# Mutating a minibinder against a Streptomyces CdiA-CT RNase A domain

The target was a bacterial CdiA-CT RNase A domain-containing protein from Streptomyces, possibly a single domain of it. Its site consisted largely of strands, bordered by loops and a few helical residues. Every structure and outcome described here was computed, and none was measured.

Target sequence: MVGSHVVDKHVGKTDEQLEQQLRDRQIVRPNGIRPEAISSFENLADAQRYTQAALDEPSNQRKIGNWLAGNPGPNSSRSLLLTTNDTVGRSWDRGDTAARDVTKVWVVLRPNPGSTPPFVVLTSLPTDKTQHPLRTL

Starting minibinder, 78 residues: MSDEEEEEDLAIKVYYIGQVNPDGELAQRVARAFLEFEKNKDRMSPAERRRALRRIRRLYNAALADYLEEEARRAARQ

Structure prediction before any mutation:
């Protein structure tokens, strides 16, 4: 279900690793693009469980169904949000001095026609959906 | 989808493409366009916001296509 991008970037990161990833993204580049937050599920089992929960949520199932019914092209993608009553992971927001617990999951899908299900997960990450994901310096 | 949902949908997509392809020209263009939209959206009419979001979505779709093609070429060289 979750692919190597999710595992590499959003699974099992310590608070120190989250901060380091934000620090690594502080280096000035001509384009100035920097993430506002880096987040991680505690482990792979949680990443898979919460991603599946986001897919299974009834309103997200309707969003997926409507999206696929439009025969989306290969450049299409669909985002989903799951709100839970749990801590699903931790996020370090740029400018903060510590990571914090978050309770929501963002998931992005792309079409994969001919497969079951006919999509793949591009990314999944814990969030509060409270800050812009990118910032110029 | 409401305008707010469209904006949130696009925000995570722009984050994704910037994370996997930070040096890509199209990824940089869509990120700049989205950040400029964020700075100006309170001064835009609803119609202006919808037009800006459609333009940003088209840029994102192009950036994703560009990234996926490059990934396919990398895989074929192995």
């Amino acid at each position: 279900m979750v692919g190597s991008h999710v595992v590499d970037k959003h699974v099992g990161k310590t608070d120190e690793q989250l901060e380091q990833q934000l620090r690594d993204r502080q280096i000035v580049r001509p384009n100035g693009i920097r993430p506002e937050a880096i987040s991680s599920f505690e482990n792979l089992a949680d990443a898979q469980r919460y991603t599946q929960a986001a897919l299974d949520e009834p309103s997200n199932q309707r969003k997926i169904g409507n999206w696929l019914a439009g025969n989306p092209g290969p450049n299409s993608s669909r985002s989903l949000l799951l709100t839970t009553n749990d801590t699903v992971g931790r996020s370090w927001d740029r400018g903060d001095t510590a990571a914090r617990d978050v309770t929501k999951v963002w998931v992005v899908l792309r079409p994969n026609p001919g497969s079951t299900p006919p999509f793949v997960v591009l990314t999944s990450l814990p969030t509060d959906k409270t800050q812009h994901p990118l910032r110029t310096l | 989808m409401s305008d707010e949902e469209e904006e949130e949908d696009l925000a995570i997509k722009v984050y994704y493409i910037g994370q996997v392809n930070p040096d890509g020209e199209l990824a940089q263009r869509v990120a700049r366009a989205f950040l400029e939209f964020e700075k100006n959206k309170d001064r835009m009419s609803p119609a202006e916001r919808r037009r800006a979001l459609r333009r940003i979505r088209r840029l994102y779709n192009a950036a994703l296509a560009d990234y996926l093609e490059e990934e396919a070429r990398r895989a074929a060289r192995q």

Helix 1 of the binder supplied most of the starting interface. Its D9 and K13 hydrogen bonded to target S79 and S77, respectively, while its I12, Y15 and Y16 covered a surface including target P35, W106, L122 and L125. Helix 2 reached target N31 and I33, and helix 3 met target N75, S77 and R110.

## Trial 1: E6D, A11N, E38K

Predicted binding by the E6D, A11N, E38K variant fell far behind that of the starting design. None of these positions had held a steady target contact, and the variant could not be placed reliably, so contacts did not explain the loss. Aspartate and asparagine are poor helix formers and may have unsettled helix 1.

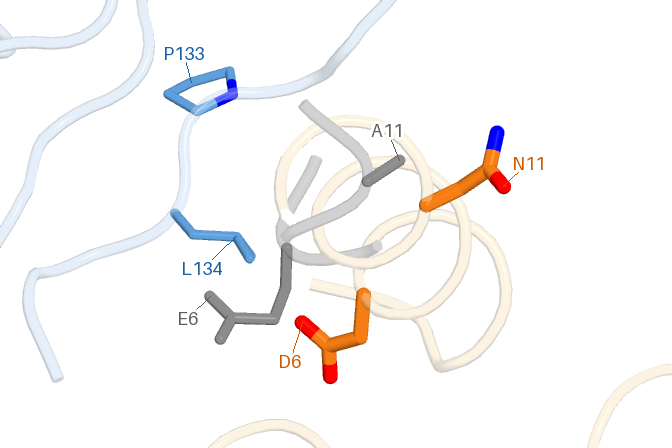
A11N and E6D with target P133 and L134, showing old side chains in gray, new ones in orange and target residues in blue. Only one of the repeated predictions is pictured each time, with dashes for its possible hydrogen bonds; only those that persist from model to model count as bonds in the text.

## Trial 2: L35V

L35V was flagged for a predicted loss of affinity. The leucine, on helix 2, had only grazed target R135 and T136, and the valine variant had no dependable binding pose. A shorter, beta-branched side chain may have offered less reach and less support for the helix.

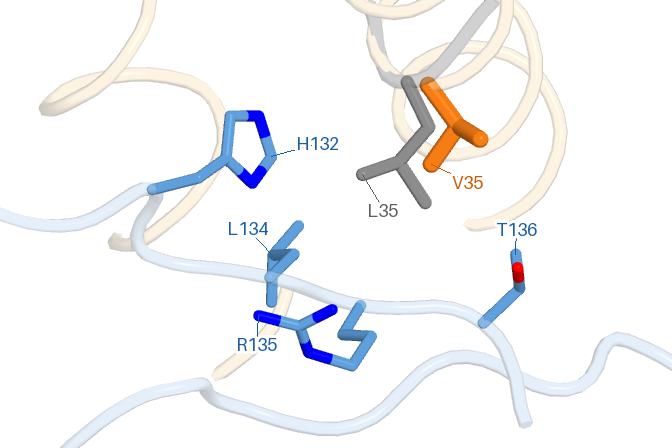
L35V laid onto the earlier pose, with target H132, L134, R135 and T136.

## Trial 3: L35A, K39R, Y60D

With L35A, K39R and Y60D on the binder, computed affinity decreased sharply from the starting design. Binder Y60 had hydrogen bonded to target S77 from helix 3, whereas binder K39 had no regular partner. The new pose was uncertain, but removing both a leucine and an aromatic ring could have weakened the binder's own packing.

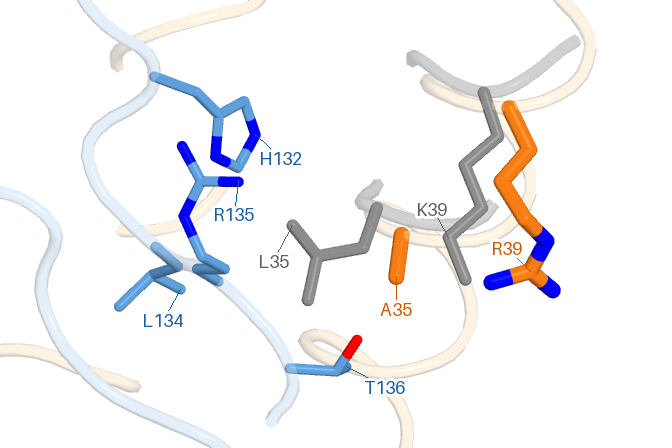
L35A and K39R laid onto the earlier pose, with target H132, L134, R135 and T136.

## Trial 4: M1F, Q28S, L35E

Making M1F, Q28S and L35E left the starting design the better predicted binder. Binder M1 had only brushed target R78, but binder Q28 had both packed against and hydrogen bonded to target N31. Serine may have been too short to do likewise, though the variant's placement was unresolved and any of the mutations could have contributed.

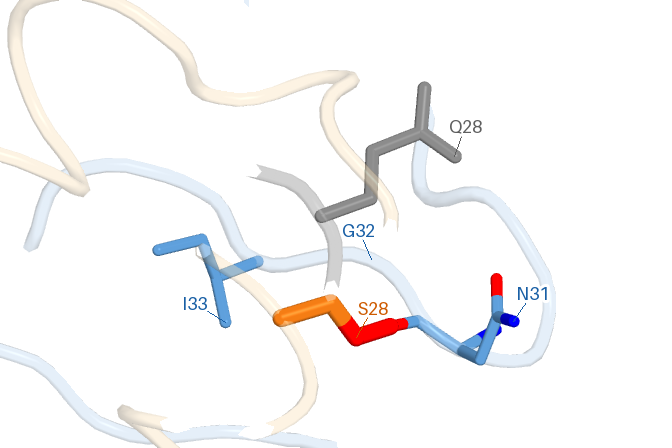
Q28S with target N31, G32 and I33.

## Trial 5: Y16M

Next came Y16M, which lowered the expected affinity. The tyrosine had rested against target H5, L122 and T123. No trustworthy pose emerged with methionine, suggesting that a flexible chain was a poor substitute for a flat ring on this surface. The starting design remained the current lead.

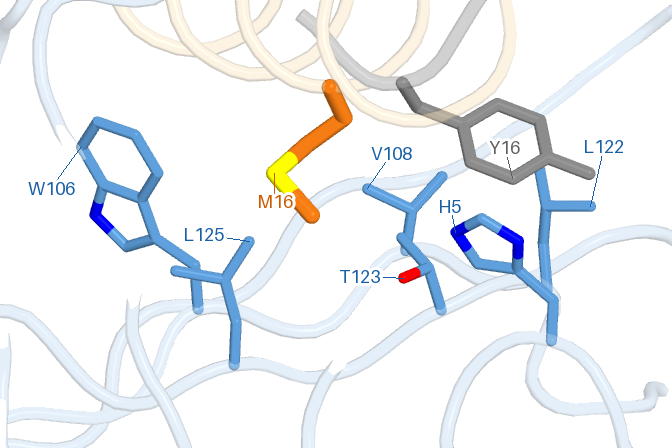
Y16M with target residues including H5, L122 and T123.

## Trial 6: G18I

G18I rendered the binder far more potent at binding in the prediction, and it became the current lead. The helix 1 glycine had scarcely reached target R25, whereas isoleucine nestled against target I33, R34, P35 and L134. It probably filled a largely hydrophobic space that glycine had left open.

The pose also shifted. Binder D9 gained a salt bridge to target R78, and binder I12 and V14 picked up target S79 and L134, respectively. In exchange, packing against target K129 and V108 was lost, as was a hydrogen bond to target H5.

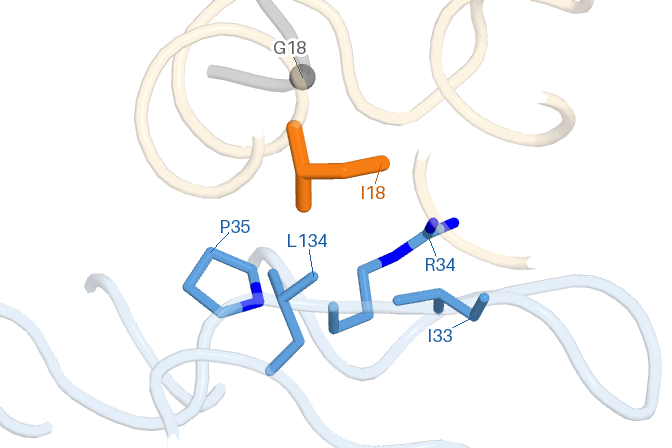
G18I with target I33, R34, P35 and L134.

## Trial 7: D9Q

Modelled binding by the D9Q variant trailed the current lead by a wide margin. Aspartate had combined the salt bridge to target R78 with hydrogen bonds to the side chain and backbone of target S79. Glutamine still bonded to S79 but gave up the salt bridge, which pointed to the importance of the negative charge.

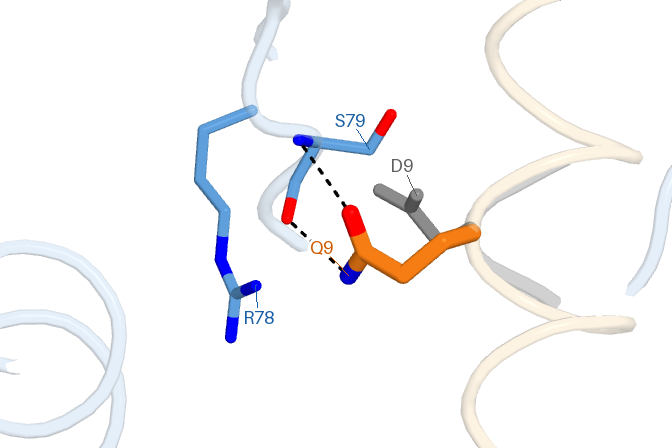
D9Q with target R78 and S79.

## Trial 8: A11M

A11M registered a predicted affinity gain and was carried forward. Alanine had made only glancing contact with target P133. Methionine extended from helix 1 to target W106, T130, Q131 and P133, so its long, adaptable side chain probably buried surface between the tryptophan and the neighbouring loop.

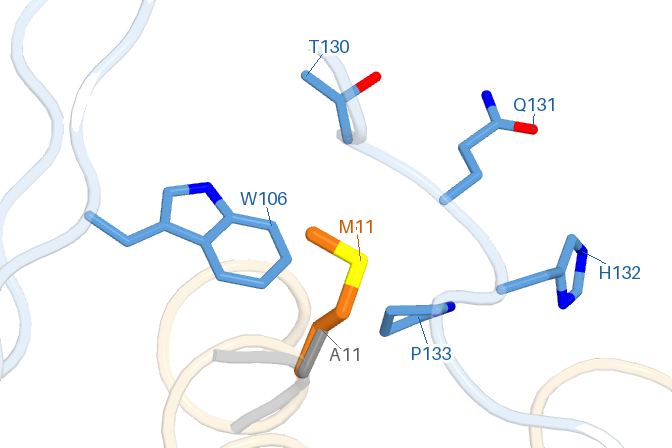
A11M with target W106, T130, Q131, H132 and P133.

## Trial 9: D9N, P22N, L64P

For the D9N, P22N, L64P variant, computed affinity dropped far below the current lead. Binder N9 made a hydrogen bond to target R78 in place of the salt bridge and let go of target S79. The other two positions lost their light contacts, the pose moved, and binder I12 came off target W106. Both the missing charge and a proline within helix 3 were plausible causes.

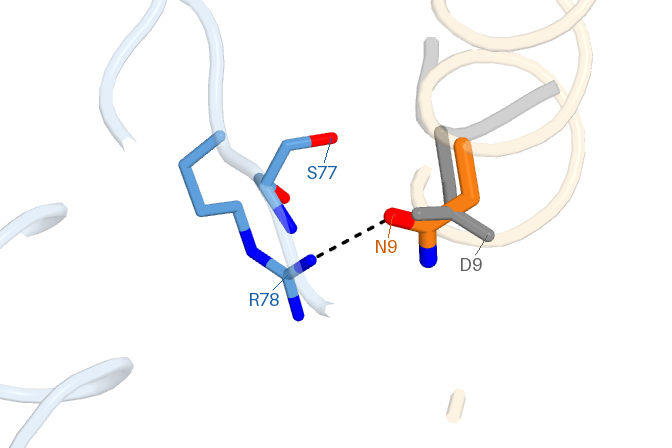
D9N with target S77 and R78, the old binder laid onto the new pose.

## Trial 10: Y16F

Introducing Y16F gave a binder predicted to roughly match the current lead, and it was not adopted. Phenylalanine retained target L122 and T123 and added V108, while binder I18 lost its packing against target P35. Taken with the methionine result, this suggested that the ring mattered more than the hydroxyl.

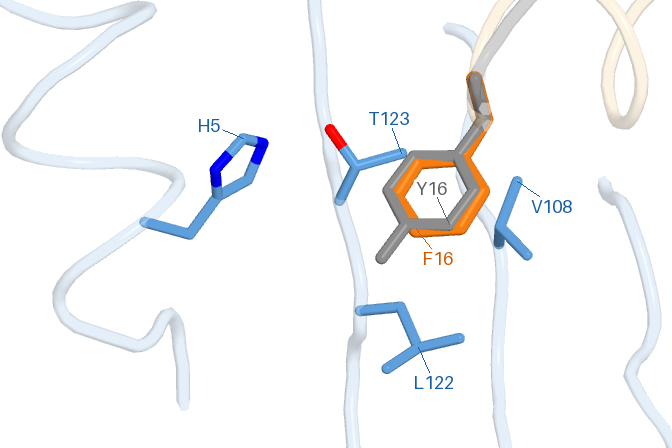
Y16F with target H5, V108, L122 and T123.

## Trial 11: A31G

With A31G, expected affinity was neither appreciably raised nor lowered, so the current lead stood. The helix 2 alanine had leaned on target I33, while glycine only skimmed I33 and L134. New packing between binder L35 and target R135 may have offset the missing methyl group.

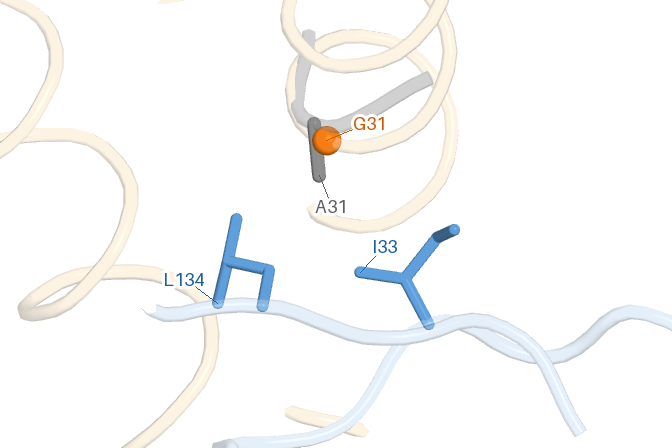
A31G with target I33 and L134.

## Trial 12: I12V, R32K, L68M

I12V, R32K and L68M made the design a much weaker predicted binder. Valine kept target S79 and W106 and added V108, and methionine kept target R110 and added L122. Lysine exchanged arginine's hydrogen bond to the target N31 backbone for packing against I33. Elsewhere, binder M11 lost target T130 and binder E38 lost target H132. This mixture of gains and losses did not readily explain so large a drop.

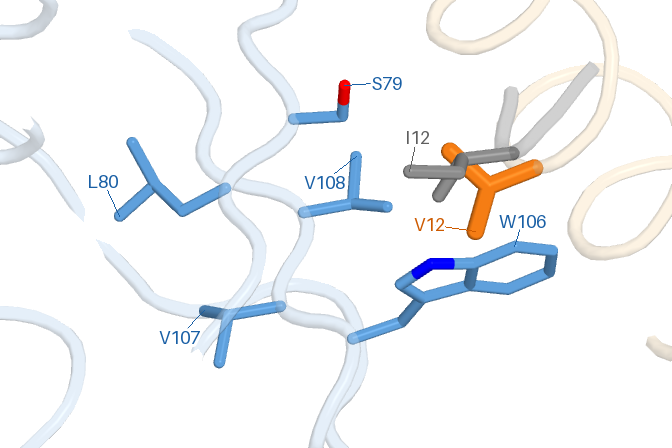
I12V with target residues including S79, W106 and V108.

## Trial 13: E38Q

Predicted binding by the E38Q variant resembled that of the current lead, which was retained. The helix 2 glutamate had lain against target H132, whereas glutamine hardly reached it, and binder R32 lost its bond to the target N31 backbone. Neither contact appeared essential in this setting.

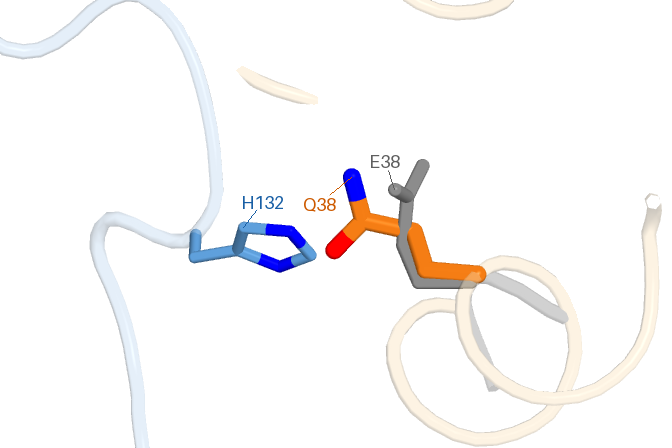
E38Q with target H132.

## Trial 14: D9N, Y15D, A31I

D9N, Y15D and A31I together were flagged for a large predicted affinity loss. Binder Y15 had contacted target P35, W106, L125 and P133 and hydrogen bonded to the backbone of target A37. A short, charged aspartate would probably suit that nonpolar patch poorly. However, the variant also lacked the charge facing target R78, put more bulk at the position facing target I33 and had no reliable pose, so the blame could not be apportioned.

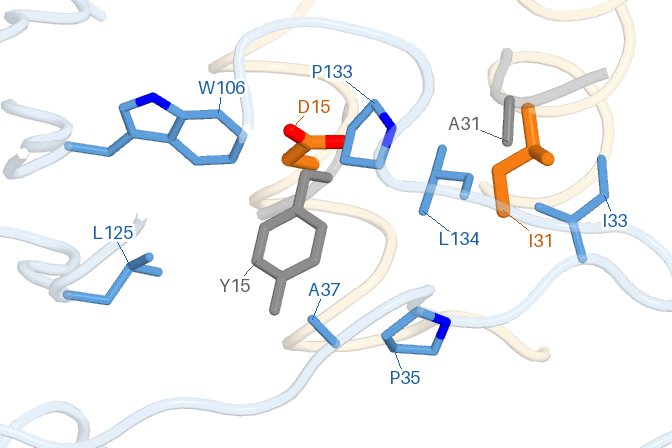
Y15D and A31I laid onto the earlier pose, with target residues including I33, P35, A37 and W106.

## Trial 15: E8Q, Y16F, A65G

With E8Q, Y16F and A65G on the binder, computed affinity increased, and all three entered the current lead. Position 8 still only grazed target L81, and the ring at 16 stayed on target L122 and T123. Glycine had less contact with target N75 than alanine had, but binder N61 and L64 now packed there, and binder Q19 met target I38. Since Y16F alone had been neutral, the gain presumably involved one or both of the other mutations, perhaps through a resettling of helix 3.

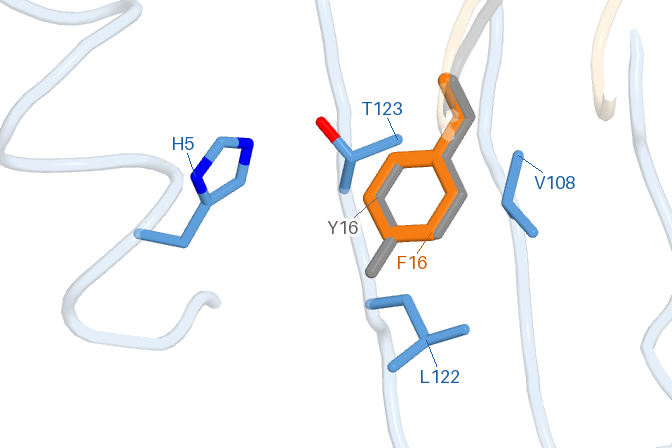
Y16F with target H5, V108, L122 and T123.

## Trial 16: Q19E, V20A, Y60F

Once Q19E, V20A and Y60F went in, the current lead was outperformed in predicted binding and replaced. Glutamate kept glutamine's hydrogen bond to target H10 and the main-chain bond to target R25, and traded packing against target I38 for a bond to H5. A carboxylate suits histidine donors, though its contribution was not isolated.

Binder A20 largely withdrew from target H5, which binder F16 now contacted. Similarly, binder F60 lost the hydrogen bond to target S77 as binder K13 gained one to that serine's side chain.

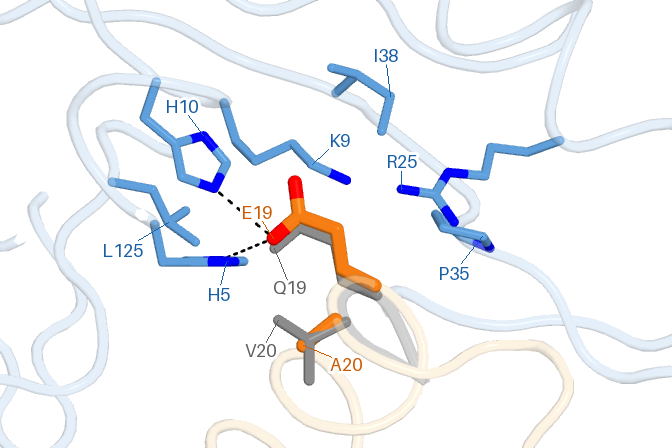
Q19E and V20A with target residues including H5, H10, R25 and I38.

## Trial 17: K13M, F16Q, N61H

K13M, F16Q and N61H, tried together, greatly lowered the expected affinity. Methionine still touched target S77 but lost lysine's hydrogen bonds there and its packing against target R78. Glutamine kept target L122 and T123 but left H5, and binder E19 lost its bond to that histidine too. Position 61 stayed on target N75, so the losses around S77 and H5 seemed the likelier explanation.

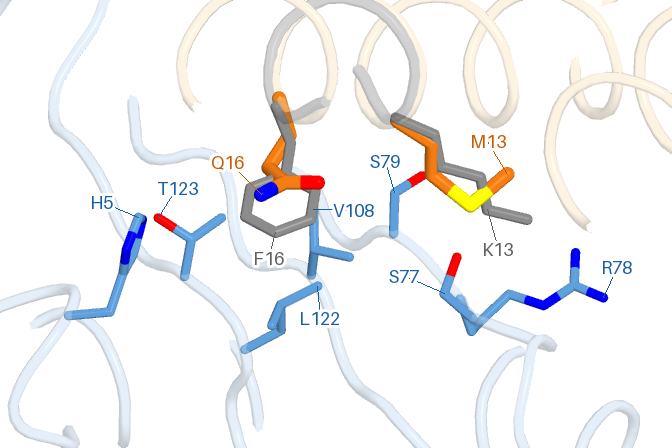
K13M and F16Q with target residues including H5, S77, R78 and L122.

## Trial 18: I12M

I12M rendered the binder less potent in modelled binding, leaving the current lead in place. Methionine retained target S79 and W106 and added L125, but binder Y15 lost its packing against W106. The longer side chain may have crowded its neighbour on helix 1.

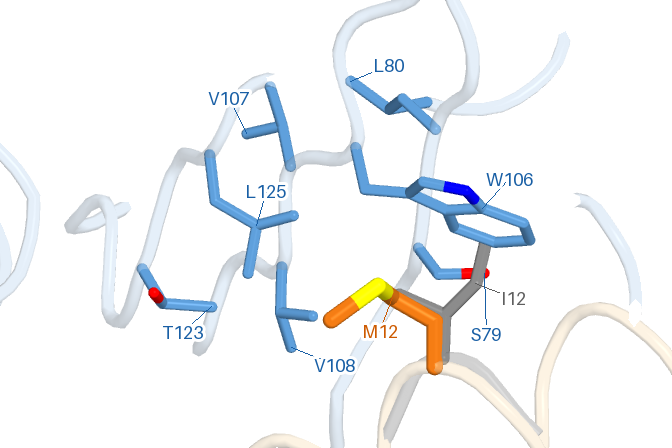
I12M with target residues including S79, W106 and L125.

## The resulting design

The best design came from trial 16 and carried E8Q, A11M, Y16F, G18I, Q19E, V20A, Y60F and A65G. It was predicted to bind far better than the start, with a confidently modelled interface.

Final sequence: MSDEEEEQDLMIKVYFIIEANPDGELAQRVARAFLEFEKNKDRMSPAERRRALRRIRRLFNAALGDYLEEEARRAARQ

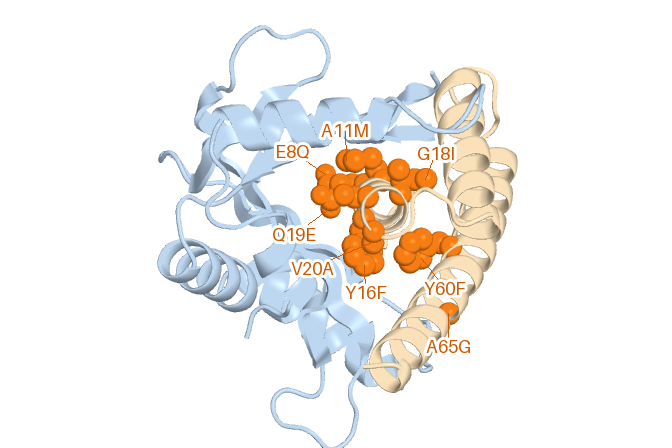
The whole final complex, with the target in pale blue, the binder in pale orange and side chains that differ from the start as orange spheres.

## What this target wants from a binder

The predictions favored an interface carried by helix 1, with a hydrophobic centre and polar anchors. The clearest gains came from isoleucine at binder position 18, against target I33, P35 and L134, and methionine at 11, against target W106 and its neighbouring loop. Position 16 did best with an aromatic ring, position 12 with isoleucine, and position 9 with aspartate facing target R78 and S79. Support for binder K13 beside target S77, binder Y15 over target P35 and W106, and binder E19 at target H5 and H10 came only from contacts and combined mutations.

Helices 2 and 3 supplied flanking contacts, and A31G and E38Q were tolerated there. The predictions argued against neutralising binder D9, removing the ring at 16 or shortening binder L35, and more tentatively against charge at 15 or proline in helix 3. Added bulk was favored where small residues had apparently left room, at 11 and 18, but a longer side chain was disfavored at the already packed position 12.